User: A tryptophan sits beside a proline in a loop of my target, a DUF7665 domain-containing protein from Bradyrhizobium. How does this nanobody meet that site?

Target: MTPDHAALRADIDSLTFKLGSKRGKWGLEALEFPIAYFTIAAPKREQGPKRFLLRVDCRSYPALAPTSQLWDGRTDTALSVDQRPMGRTGVLVAFTPWNACLYHPIDRIARDHWPNQFEELTWKPGSTVLTLLEIVHGLINNPDYLVSTAPDAAAALRRTLVA

Starting nanobody: QVQLVESGGGLVQAGDSLRLSCAASGRTSKPNLMGWFRQAPGKERERVASILTKKGETDYADSVKGRFTISRDNAKRTLYLQMNTLKPEDTAVYYCAAFEDPVKSYWGQGTQVTVSS

Folding the sequences together gives this model.
């Protein structure tokens, strides 16, 4: 196991991760290092998904920030533009039509859009996958989250993961 | 603050084309990402198209792929939406948006597009 893989495994096995999972905030769907798949709980509603799937690329973890996308586990592709969460503020920005990454300063790819700006929101020494999971859970469970048409089935991997 | 003003909406027949424009003015900025959104009566606002202003990469809702084209003239600070082969279901208020701030989006007032059969 490489050091970056071991570091990620330690954070996933941490008490903090397990408590969040027991509280129903997130779960580990699959780990195929450097890719981790997490479920993120959505608010209880009559319509809309109960959870989302988040695909996280953790290469060189934790020295490099992860990059992440909402994922469709049925097709093993990024969640379509039509199904991404809609909201008013940070939700809308984070889940824009552009689906290369989470559009937030903590994300490795999106960070380049704000050089030397919003440093309090960035990946820093001491940041972990739990920092990322809290941000995504918080966005989806914020009153600014309005709606998603994603089906519940999108939040589960349907394929056999093959190396 | 960026001010966004849409224009080019109107009443057209199914199969027609329209070109929407979005002019940016006010406080000077160069947003990294811009997009078009629409809201039909009684429906939730939905994503239509987006463009990364620097690299020109685009993305589209499935319902408009192949019919709509987003583009930007960086010198004029103007975003365009070319809408071809319009259908009655494209009837909506169309909004331009800019994504420059990680926690705030900037919106125009909207322009009405009505497609009659």
């Amino acid at each position: 196991m490489t050091p970056d893989h071991a570091a990620l495994r330690a954070d996933i096995d941490s008490l903090t991760f397990k408590l969040g999972s027991k509280r129903g905030k997130w779960g580990l769907e699959a780990l195929e290092f450097p890719i981790a798949y997490f479920t993120i709980a959505a608010p209880k509603r009559e319509q809309g998904p109960k959870r989302f799937l988040l695909r996280v690329d953790c290469r060189s973890y934790p020295a490099l920030a992860p990059t992440s996308q909402l994922w469709d586990g049925r097709t093993d592709t990024a969640l379509s533009v039509d199904q991404r969460p809609m909201g008013r503020t940070g939700v809308l920005v984070a889940f824009t039509p552009w689906n290369a990454c989470l559009y937030h300063p903590i994300d490795r790819i999106a960070r380049d859009h704000w050089p030397n700006q919003f440093e309090e929101l960035t990946w820093k020494p001491g940041s972990t996958v739990l920092t990322l999971l809290e941000i995504v859970h918080g966005l989806i469970n914020n009153p600014d989250y309005l709606v998603s048409t994603a089906p519940d089935a999108a939040a589960a991997l349907r394929r056999t993961l093959v190396a | 603050q960026v001010q966004l003003v849409e224009s080019g909406g109107g009443l057209v027949q199914a199969g027609d084309s329209l070109r929407l424009s979005c002019a940016a003015s006010g406080r000077t900025s160069k947003p990294n990402l811009m997009g078009w959104f629409r809201q039909a009566p009684g429906k939730e606002r939905e994503r239509v198209a987006s463009i990364l202003t620097k690299k020109g990469e685009t993305d589209y809702a499935d319902s408009v792929k192949g019919r709509f084209t987003i583009s930007r003239d960086n010198a004029k600070r103007t975003l365009y939406l070319q809408m071809n082969t319009l259908k009655p279901e494209d009837t909506a208020v169309y909004y331009c948006a800019a994504f420059e701030d990680p926690v705030k989006s900037y919106w125009g007032q909207g322009t009405q597009v009505t497609v009659s059969s």

Expert: All structures and outcomes here are predicted, not measured. Numbering is sequential along each chain, without an antibody scheme.

The binder's Leu33 and Leu52 flank that tryptophan, Trp98. Its framework Arg47 hydrogen-bonds to the target backbone, its Phe37, Phe99 and Trp107 gather around target Leu92, and its Pro102 rests against target Trp114 and Phe118. This design is the first parent, and a variant replaces it only by improving on it.

User: Can serine 50 to glycine with aspartate 59 to glycine be regarded as beneficial?

Expert: No, the pair is predicted to be detrimental. Both CDR2 side chains lie against target Pro97, whereas the glycines only graze Trp98. Binder Phe37 also loses Pro97, so uncovering that proline may be the cost.

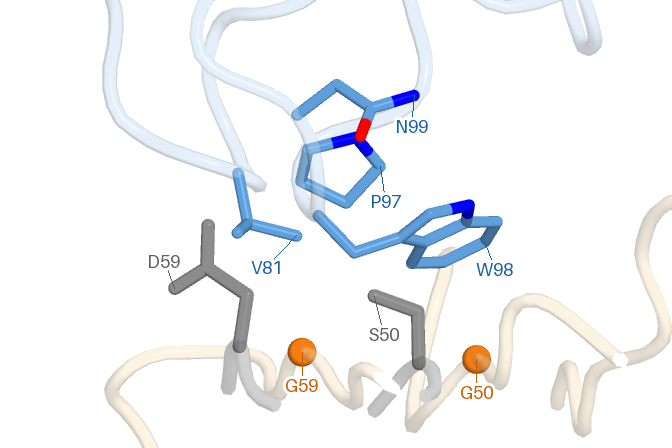
Glycines 50 and 59 near target Pro97 and Trp98, with old side chains gray, new ones orange and target residues blue. Each close-up shows one of several predicted models, with close polar atoms joined by dashes; the text follows the consensus of the predictions, so the two can differ.

User: Would aspartate 101 to glutamate with serine 105 to histidine be a gain or a loss?

Expert: A large predicted loss. The original CDR3 residues only skim the target around Val93, and the variant cannot be placed reliably. The larger side chains may not fit, but no contacts confirm that.

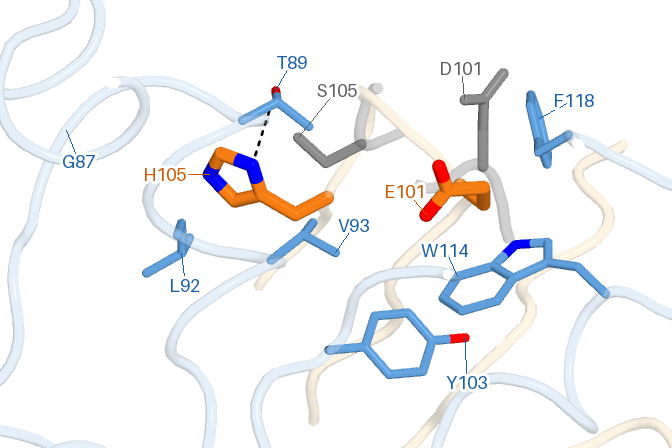
Glutamate 101 and histidine 105, with target Leu92, Val93 and Phe118.

User: What happens to affinity with asparagine 32 to serine, glutamate 57 to glycine and phenylalanine 99 to serine?

Expert: Predicted affinity falls sharply, and no dependable binding arrangement emerges. In the parent, Asn32 hydrogen-bonds to target His113, Glu57 grazes target Trp98, and Phe99 covers target Leu92 and Thr96. Losing the phenyl ring is a plausible cause, though it is not isolated here.

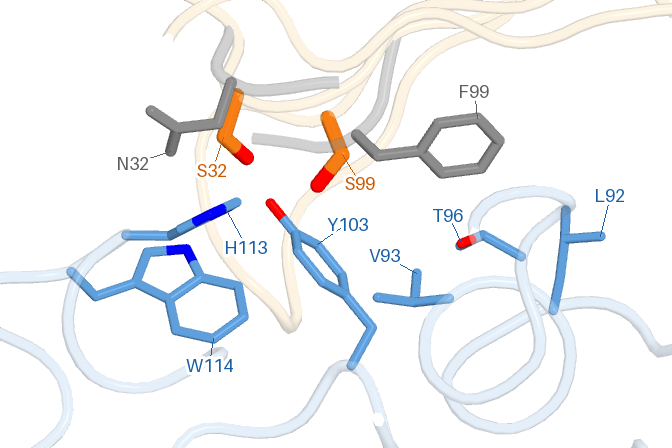
Serines 32 and 99 laid onto the parent's pose, near target Leu92, Thr96 and His113.

User: Does valine 103 to tyrosine strengthen the binder's hold?

Expert: No, predicted binding stays roughly where it was. The CDR3 valine hardly reaches the target, while tyrosine hydrogen-bonds to target His104. Binder Phe37 and Phe99 lose contact with target Pro97 and Thr96, respectively, perhaps offsetting that bond. The parent stays.

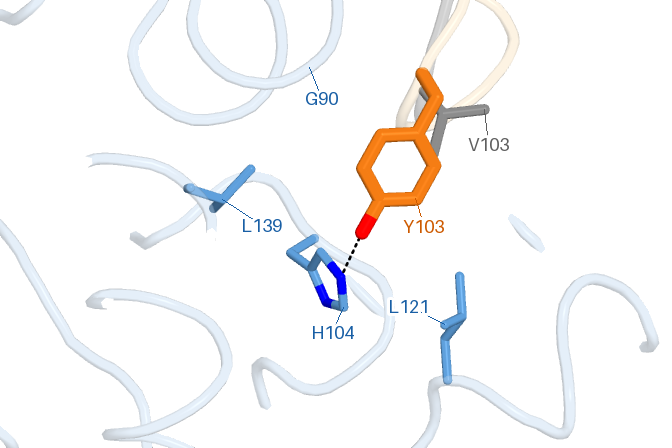
The binder's new tyrosine 103 near target His104 and Leu121.

User: Can serine 105 to valine be regarded as beneficial?

Expert: Yes, it is predicted to be highly beneficial. Serine only brushes target Leu92, whereas valine settles against it. A branched, nonpolar side chain here in CDR3 probably extends the hydrophobic cluster around that leucine. This variant becomes the parent.

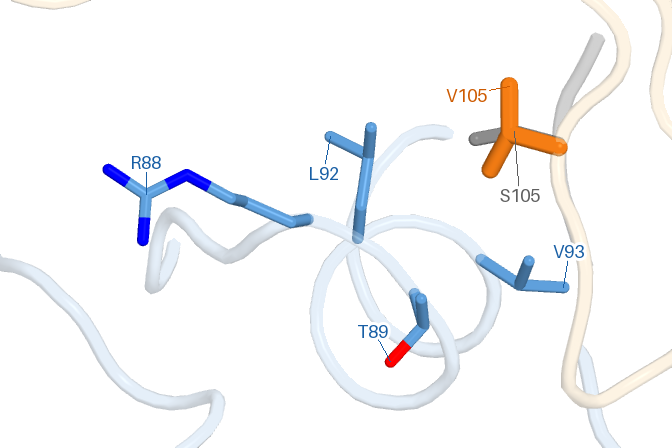
Valine 105 beside target Leu92 and Val93.

User: Would aspartate 59 to tyrosine with proline 102 to tryptophan be a gain or a loss?

Expert: A large loss, as modelled. Tyr59 reaches target Pro97 and Trp98 but gives up this parent's salt bridge to target Arg84. Trp102 lacks proline's contact with target Trp114, and binder Glu100 loses its backbone hydrogen bond there. Either mutation could be responsible.

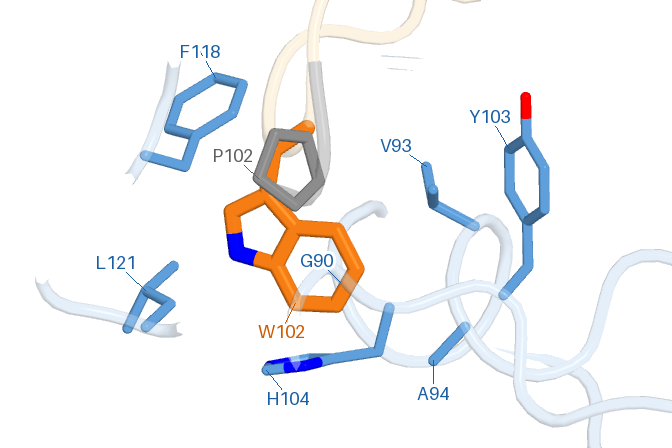
Tryptophan 102 among target His104, Phe118 and Leu121.

User: What happens to affinity with serine 50 to alanine, phenylalanine 99 to tyrosine and valine 103 to proline?

Expert: Computed affinity drops steeply, leaving the binder's placement uncertain. Of the three original residues, only Phe99 makes substantial contact, with target Leu92, Val93 and Thr96. A hydroxyl may suit that largely nonpolar patch poorly, or proline may distort CDR3.

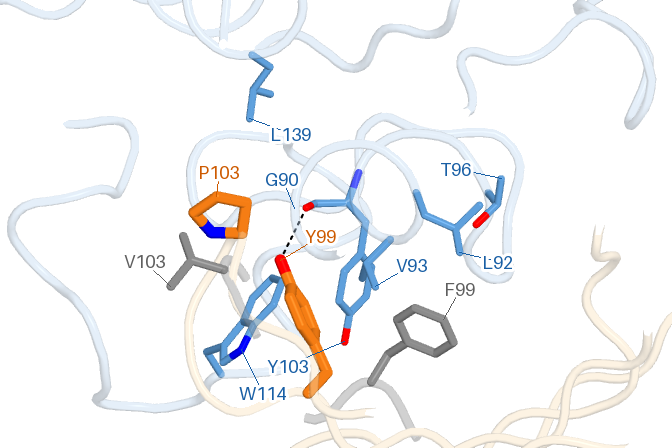
Tyrosine 99 and proline 103, with target Leu92, Val93 and Thr96.

User: Does glutamate 100 to alanine with proline 102 to methionine strengthen binding?

Expert: No, binding is predicted to weaken. Ala100 lacks the backbone hydrogen bond to target Trp114, and Met102 trades target Leu121 for His104. Binder Arg47 also loses its bonds to target Arg84 and Pro85 while gaining one to Thr96, suggesting a shift across the interface.

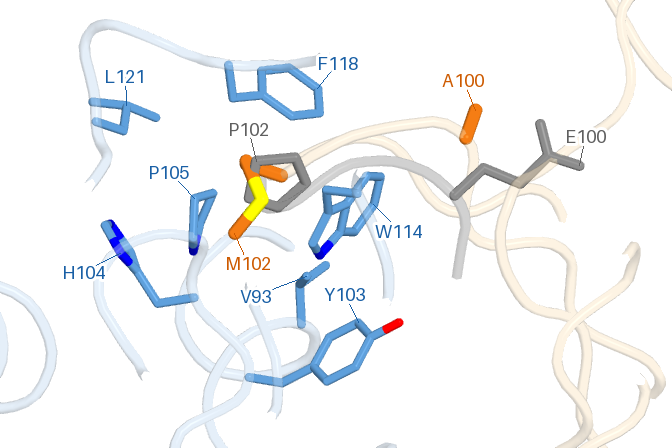
Alanine 100 and methionine 102 near target Pro105, Trp114 and Phe118.

User: Can leucine 52 to methionine with phenylalanine 99 to tryptophan be considered beneficial?

Expert: No, the prediction is strongly unfavorable. Met52 keeps target Trp98 and adds His113, but Trp99 loses target Leu92. The bigger ring may fit that hydrophobic cluster badly, though methionine could share the blame.

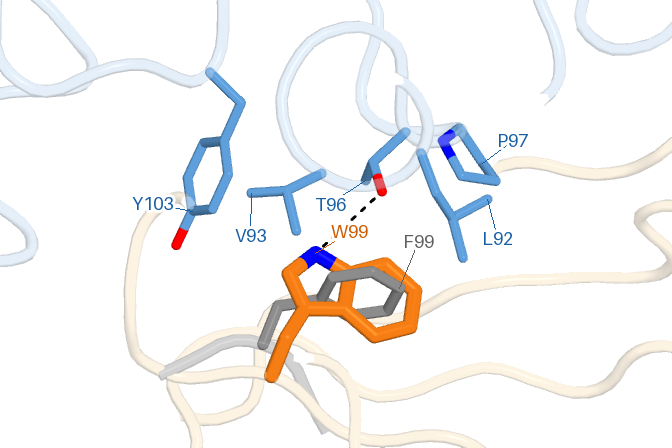
Tryptophan 99 near target Leu92, Val93 and Thr96.

User: Would valine 103 to proline alone be a gain or a loss?

Expert: A large computed loss. Both residues merely skirt target Thr89 and Gly90, so contacts do not explain it. A second proline directly after binder Pro102 may restrict the loop unfavorably.

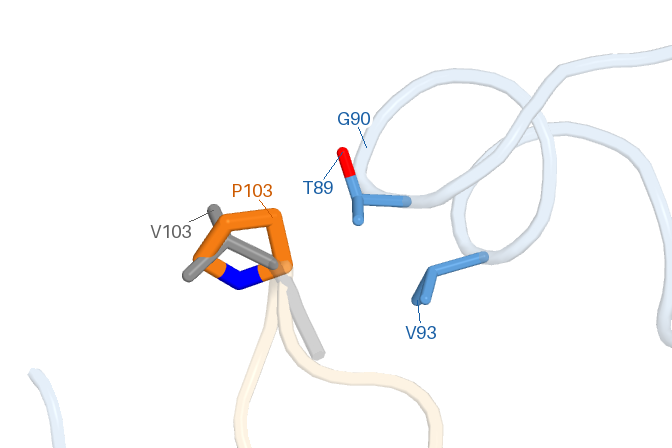
Proline 103 near target Thr89, Gly90 and Val93.

User: What happens to affinity with asparagine 32 to aspartate, aspartate 101 to glycine and valine 103 to arginine?

Expert: Predicted affinity holds steady. Residue 32 switches its hydrogen bond from target His113 to Trp114, Gly101 largely releases target Phe118, and Arg103 makes little contact. Binder Leu52 and Val105 gain contacts while Glu100 loses its backbone bond, so the changes may cancel. None is kept.

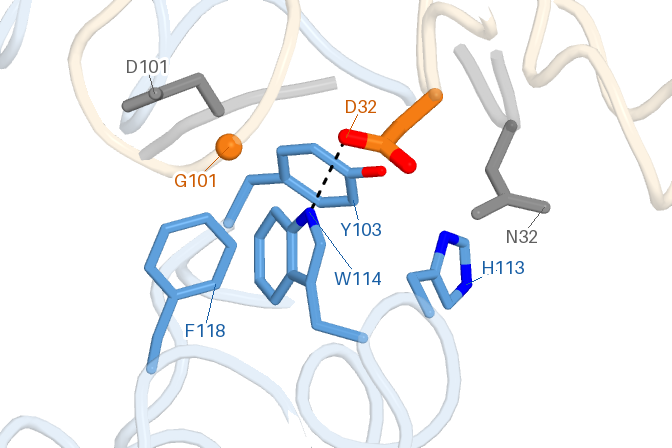
Aspartate 32 and glycine 101 near target His113, Trp114 and Phe118.

User: Do leucine 33 to tyrosine, glutamate 100 to phenylalanine and aspartate 101 to threonine strengthen the hold?

Expert: No, modelled binding gets weaker. All three positions keep their contacts, and Tyr33 in CDR1 adds target Trp98. However, neighboring Asn32 moves its hydrogen bond from target His113 to target Tyr103. The contacts offer no clear cause.

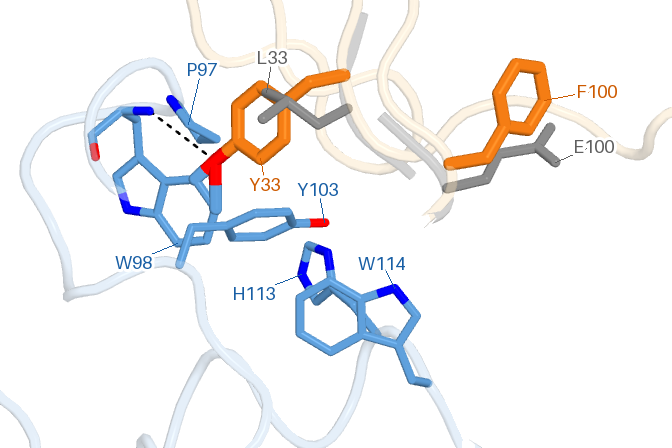
Tyrosine 33 and phenylalanine 100 near target Trp98, His113 and Trp114.

User: Can phenylalanine 99 to glutamate be regarded as beneficial?

Expert: No, it is predicted to be very detrimental. Glutamate retains target Val93 but loses Leu92 and Thr96, and binder Glu100 loses its bond to target Trp114. Replacing the ring with a charge probably sacrifices hydrophobic packing and adds a cost for shedding water.

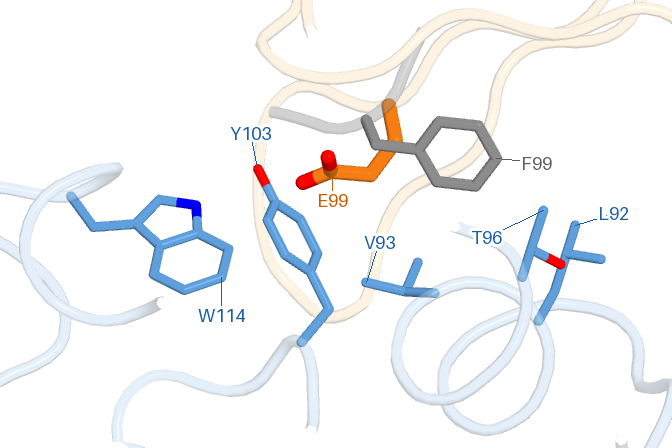
Glutamate 99 near target Leu92, Val93 and Thr96.

User: Would asparagine 32 to proline with serine 50 to glycine be a gain or a loss?

Expert: A predicted gain, making this the parent. Pro32 stays against target His113 without the hydrogen bond, and Gly50, like serine, makes scant contact. Nearby, binder Glu57 now leans on target Trp98, and binder Asp59 bonds to the backbone of target Asn99. Proline may steady CDR1, or glycine may let CDR2 settle closer. The earlier unfavorable Gly50 variant also lacked Asp59.

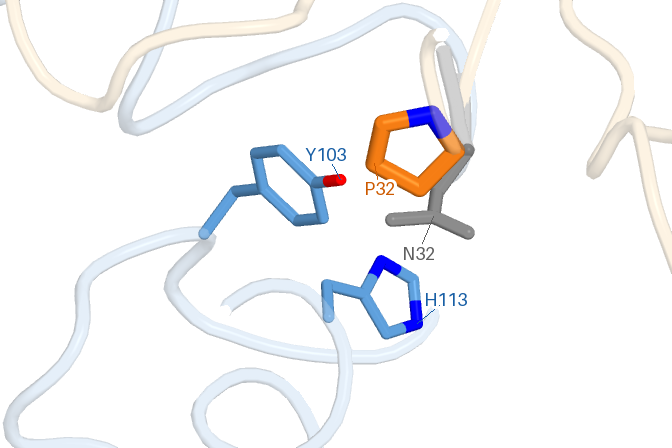
Proline 32 near target Tyr103 and His113.

User: What happens to affinity with glycine 50 to lysine, glutamate 57 to glutamine and lysine 104 to methionine?

Expert: Expected affinity falls sharply, with no trustworthy docking arrangement. In the parent, Gly50 just reaches target Pro97, Glu57 hydrogen-bonds to target Trp98, and Lys104 grazes target Val93. Lys50 might crowd the target loop, but the three effects cannot be separated.

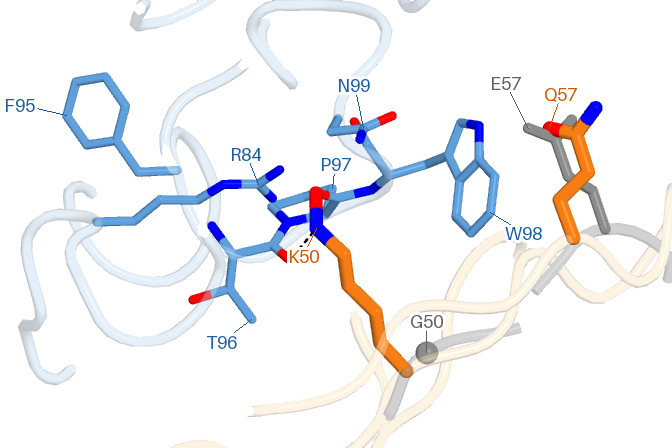
Lysine 50 and glutamine 57, with target Pro97 and Trp98.

User: Do proline 31 to isoleucine, aspartate 101 to serine and valine 103 to tyrosine strengthen binding?

Expert: Yes, predicted binding strengthens, and all three carry forward. Position 31 makes no stable contact either way, and Ser101 keeps target Phe118. Unlike valine, the tyrosine lies against target Phe118 and Leu121, and binder Pro102 also gains Leu121. That nonpolar contact may help, but tyrosine alone is neutral in the starting design, so any benefit seems to depend on its surroundings.

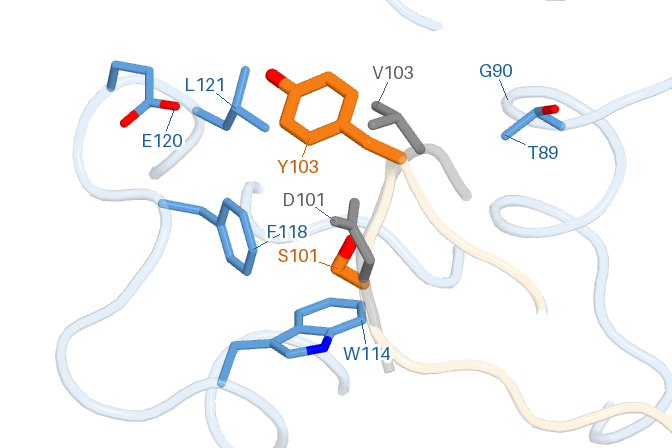
The binder's new serine 101 and tyrosine 103 near target Phe118 and Leu121.

User: Can leucine 52 to valine be regarded as beneficial?

Expert: No, it is predicted to be inconsequential, and leucine stays. Both contact target Trp98 and His113, so a smaller hydrophobic side chain apparently suffices at this CDR2 position.

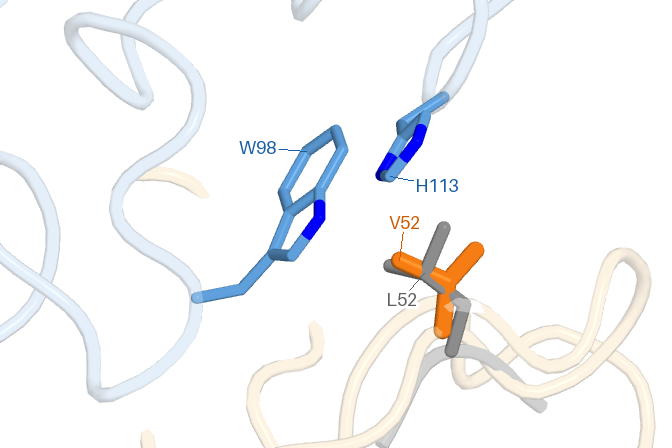
Valine 52 beside target Trp98 and His113.

User: Would glycine 35 to phenylalanine, aspartate 59 to tryptophan and proline 102 to glutamine be a gain or a loss?

Expert: A predicted loss. Phe35 gains target Thr96, but Trp59 forfeits the bond to target Asn99. Gln102 bonds to the backbone of target Tyr103 while leaving target Pro105, Trp114, Phe118 and Leu121. Binder Arg47 also loses its bond to target Phe95. The new contacts probably cannot repay those losses.

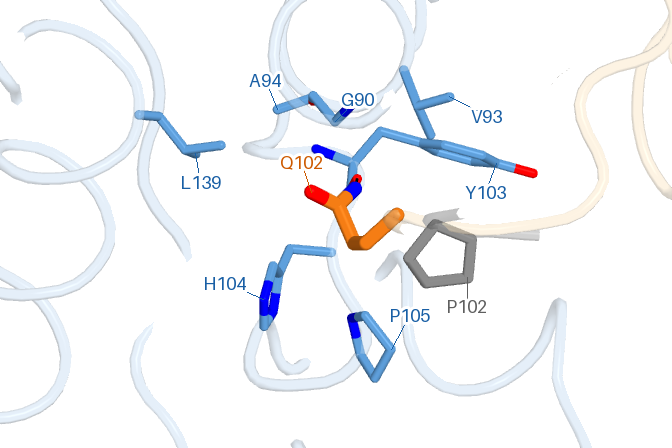
Glutamine 102 near target Val93, Tyr103 and His104.

User: Which design comes out best?

Expert: The one carrying Ile31, Pro32, Gly50, Ser101, Tyr103 and Val105, which is predicted to bind far better than the start.

Final nanobody: QVQLVESGGGLVQAGDSLRLSCAASGRTSKIPLMGWFRQAPGKERERVAGILTKKGETDYADSVKGRFTISRDNAKRTLYLQMNTLKPEDTAVYYCAAFESPYKVYWGQGTQVTVSS

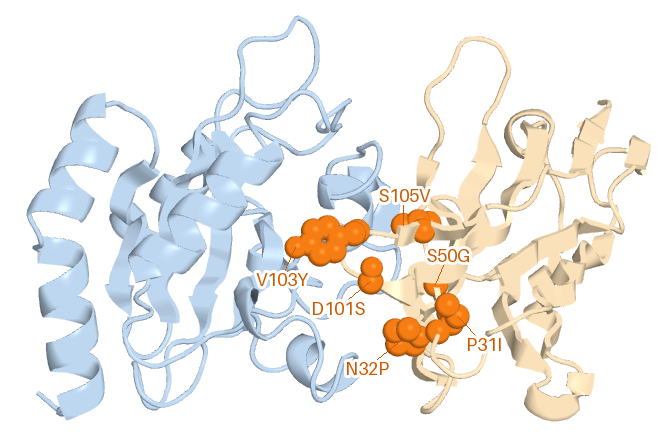
The final complex, with target pale blue, binder pale orange and mutated side chains as orange spheres.

User: What does this target want from a binder?

Expert: The predictions favor hydrophobic cover for target Leu92, supplied by binder Phe37, Phe99, Val105 and Trp107. Valine 105 is the clearest single gain. On the target's Trp114, Phe118 and Leu121 patch, they favor binder Pro102 and a backbone hydrogen bond from Glu100, with Tyr103 in the company of Ile31 and Ser101.

Around target Trp98 and His113, they favor binder Leu33, leucine or valine at 52, hydrogen-bonding Glu57 and Asp59, and Pro32 paired with Gly50. Binder Arg47 appears to anchor the target backbone, though no variant tests it.

They argue most directly against glutamate at binder position 99 and proline at 103. Every other variant replacing binder Phe99, Pro102 or Asp59 also fares worse, although each includes additional mutations.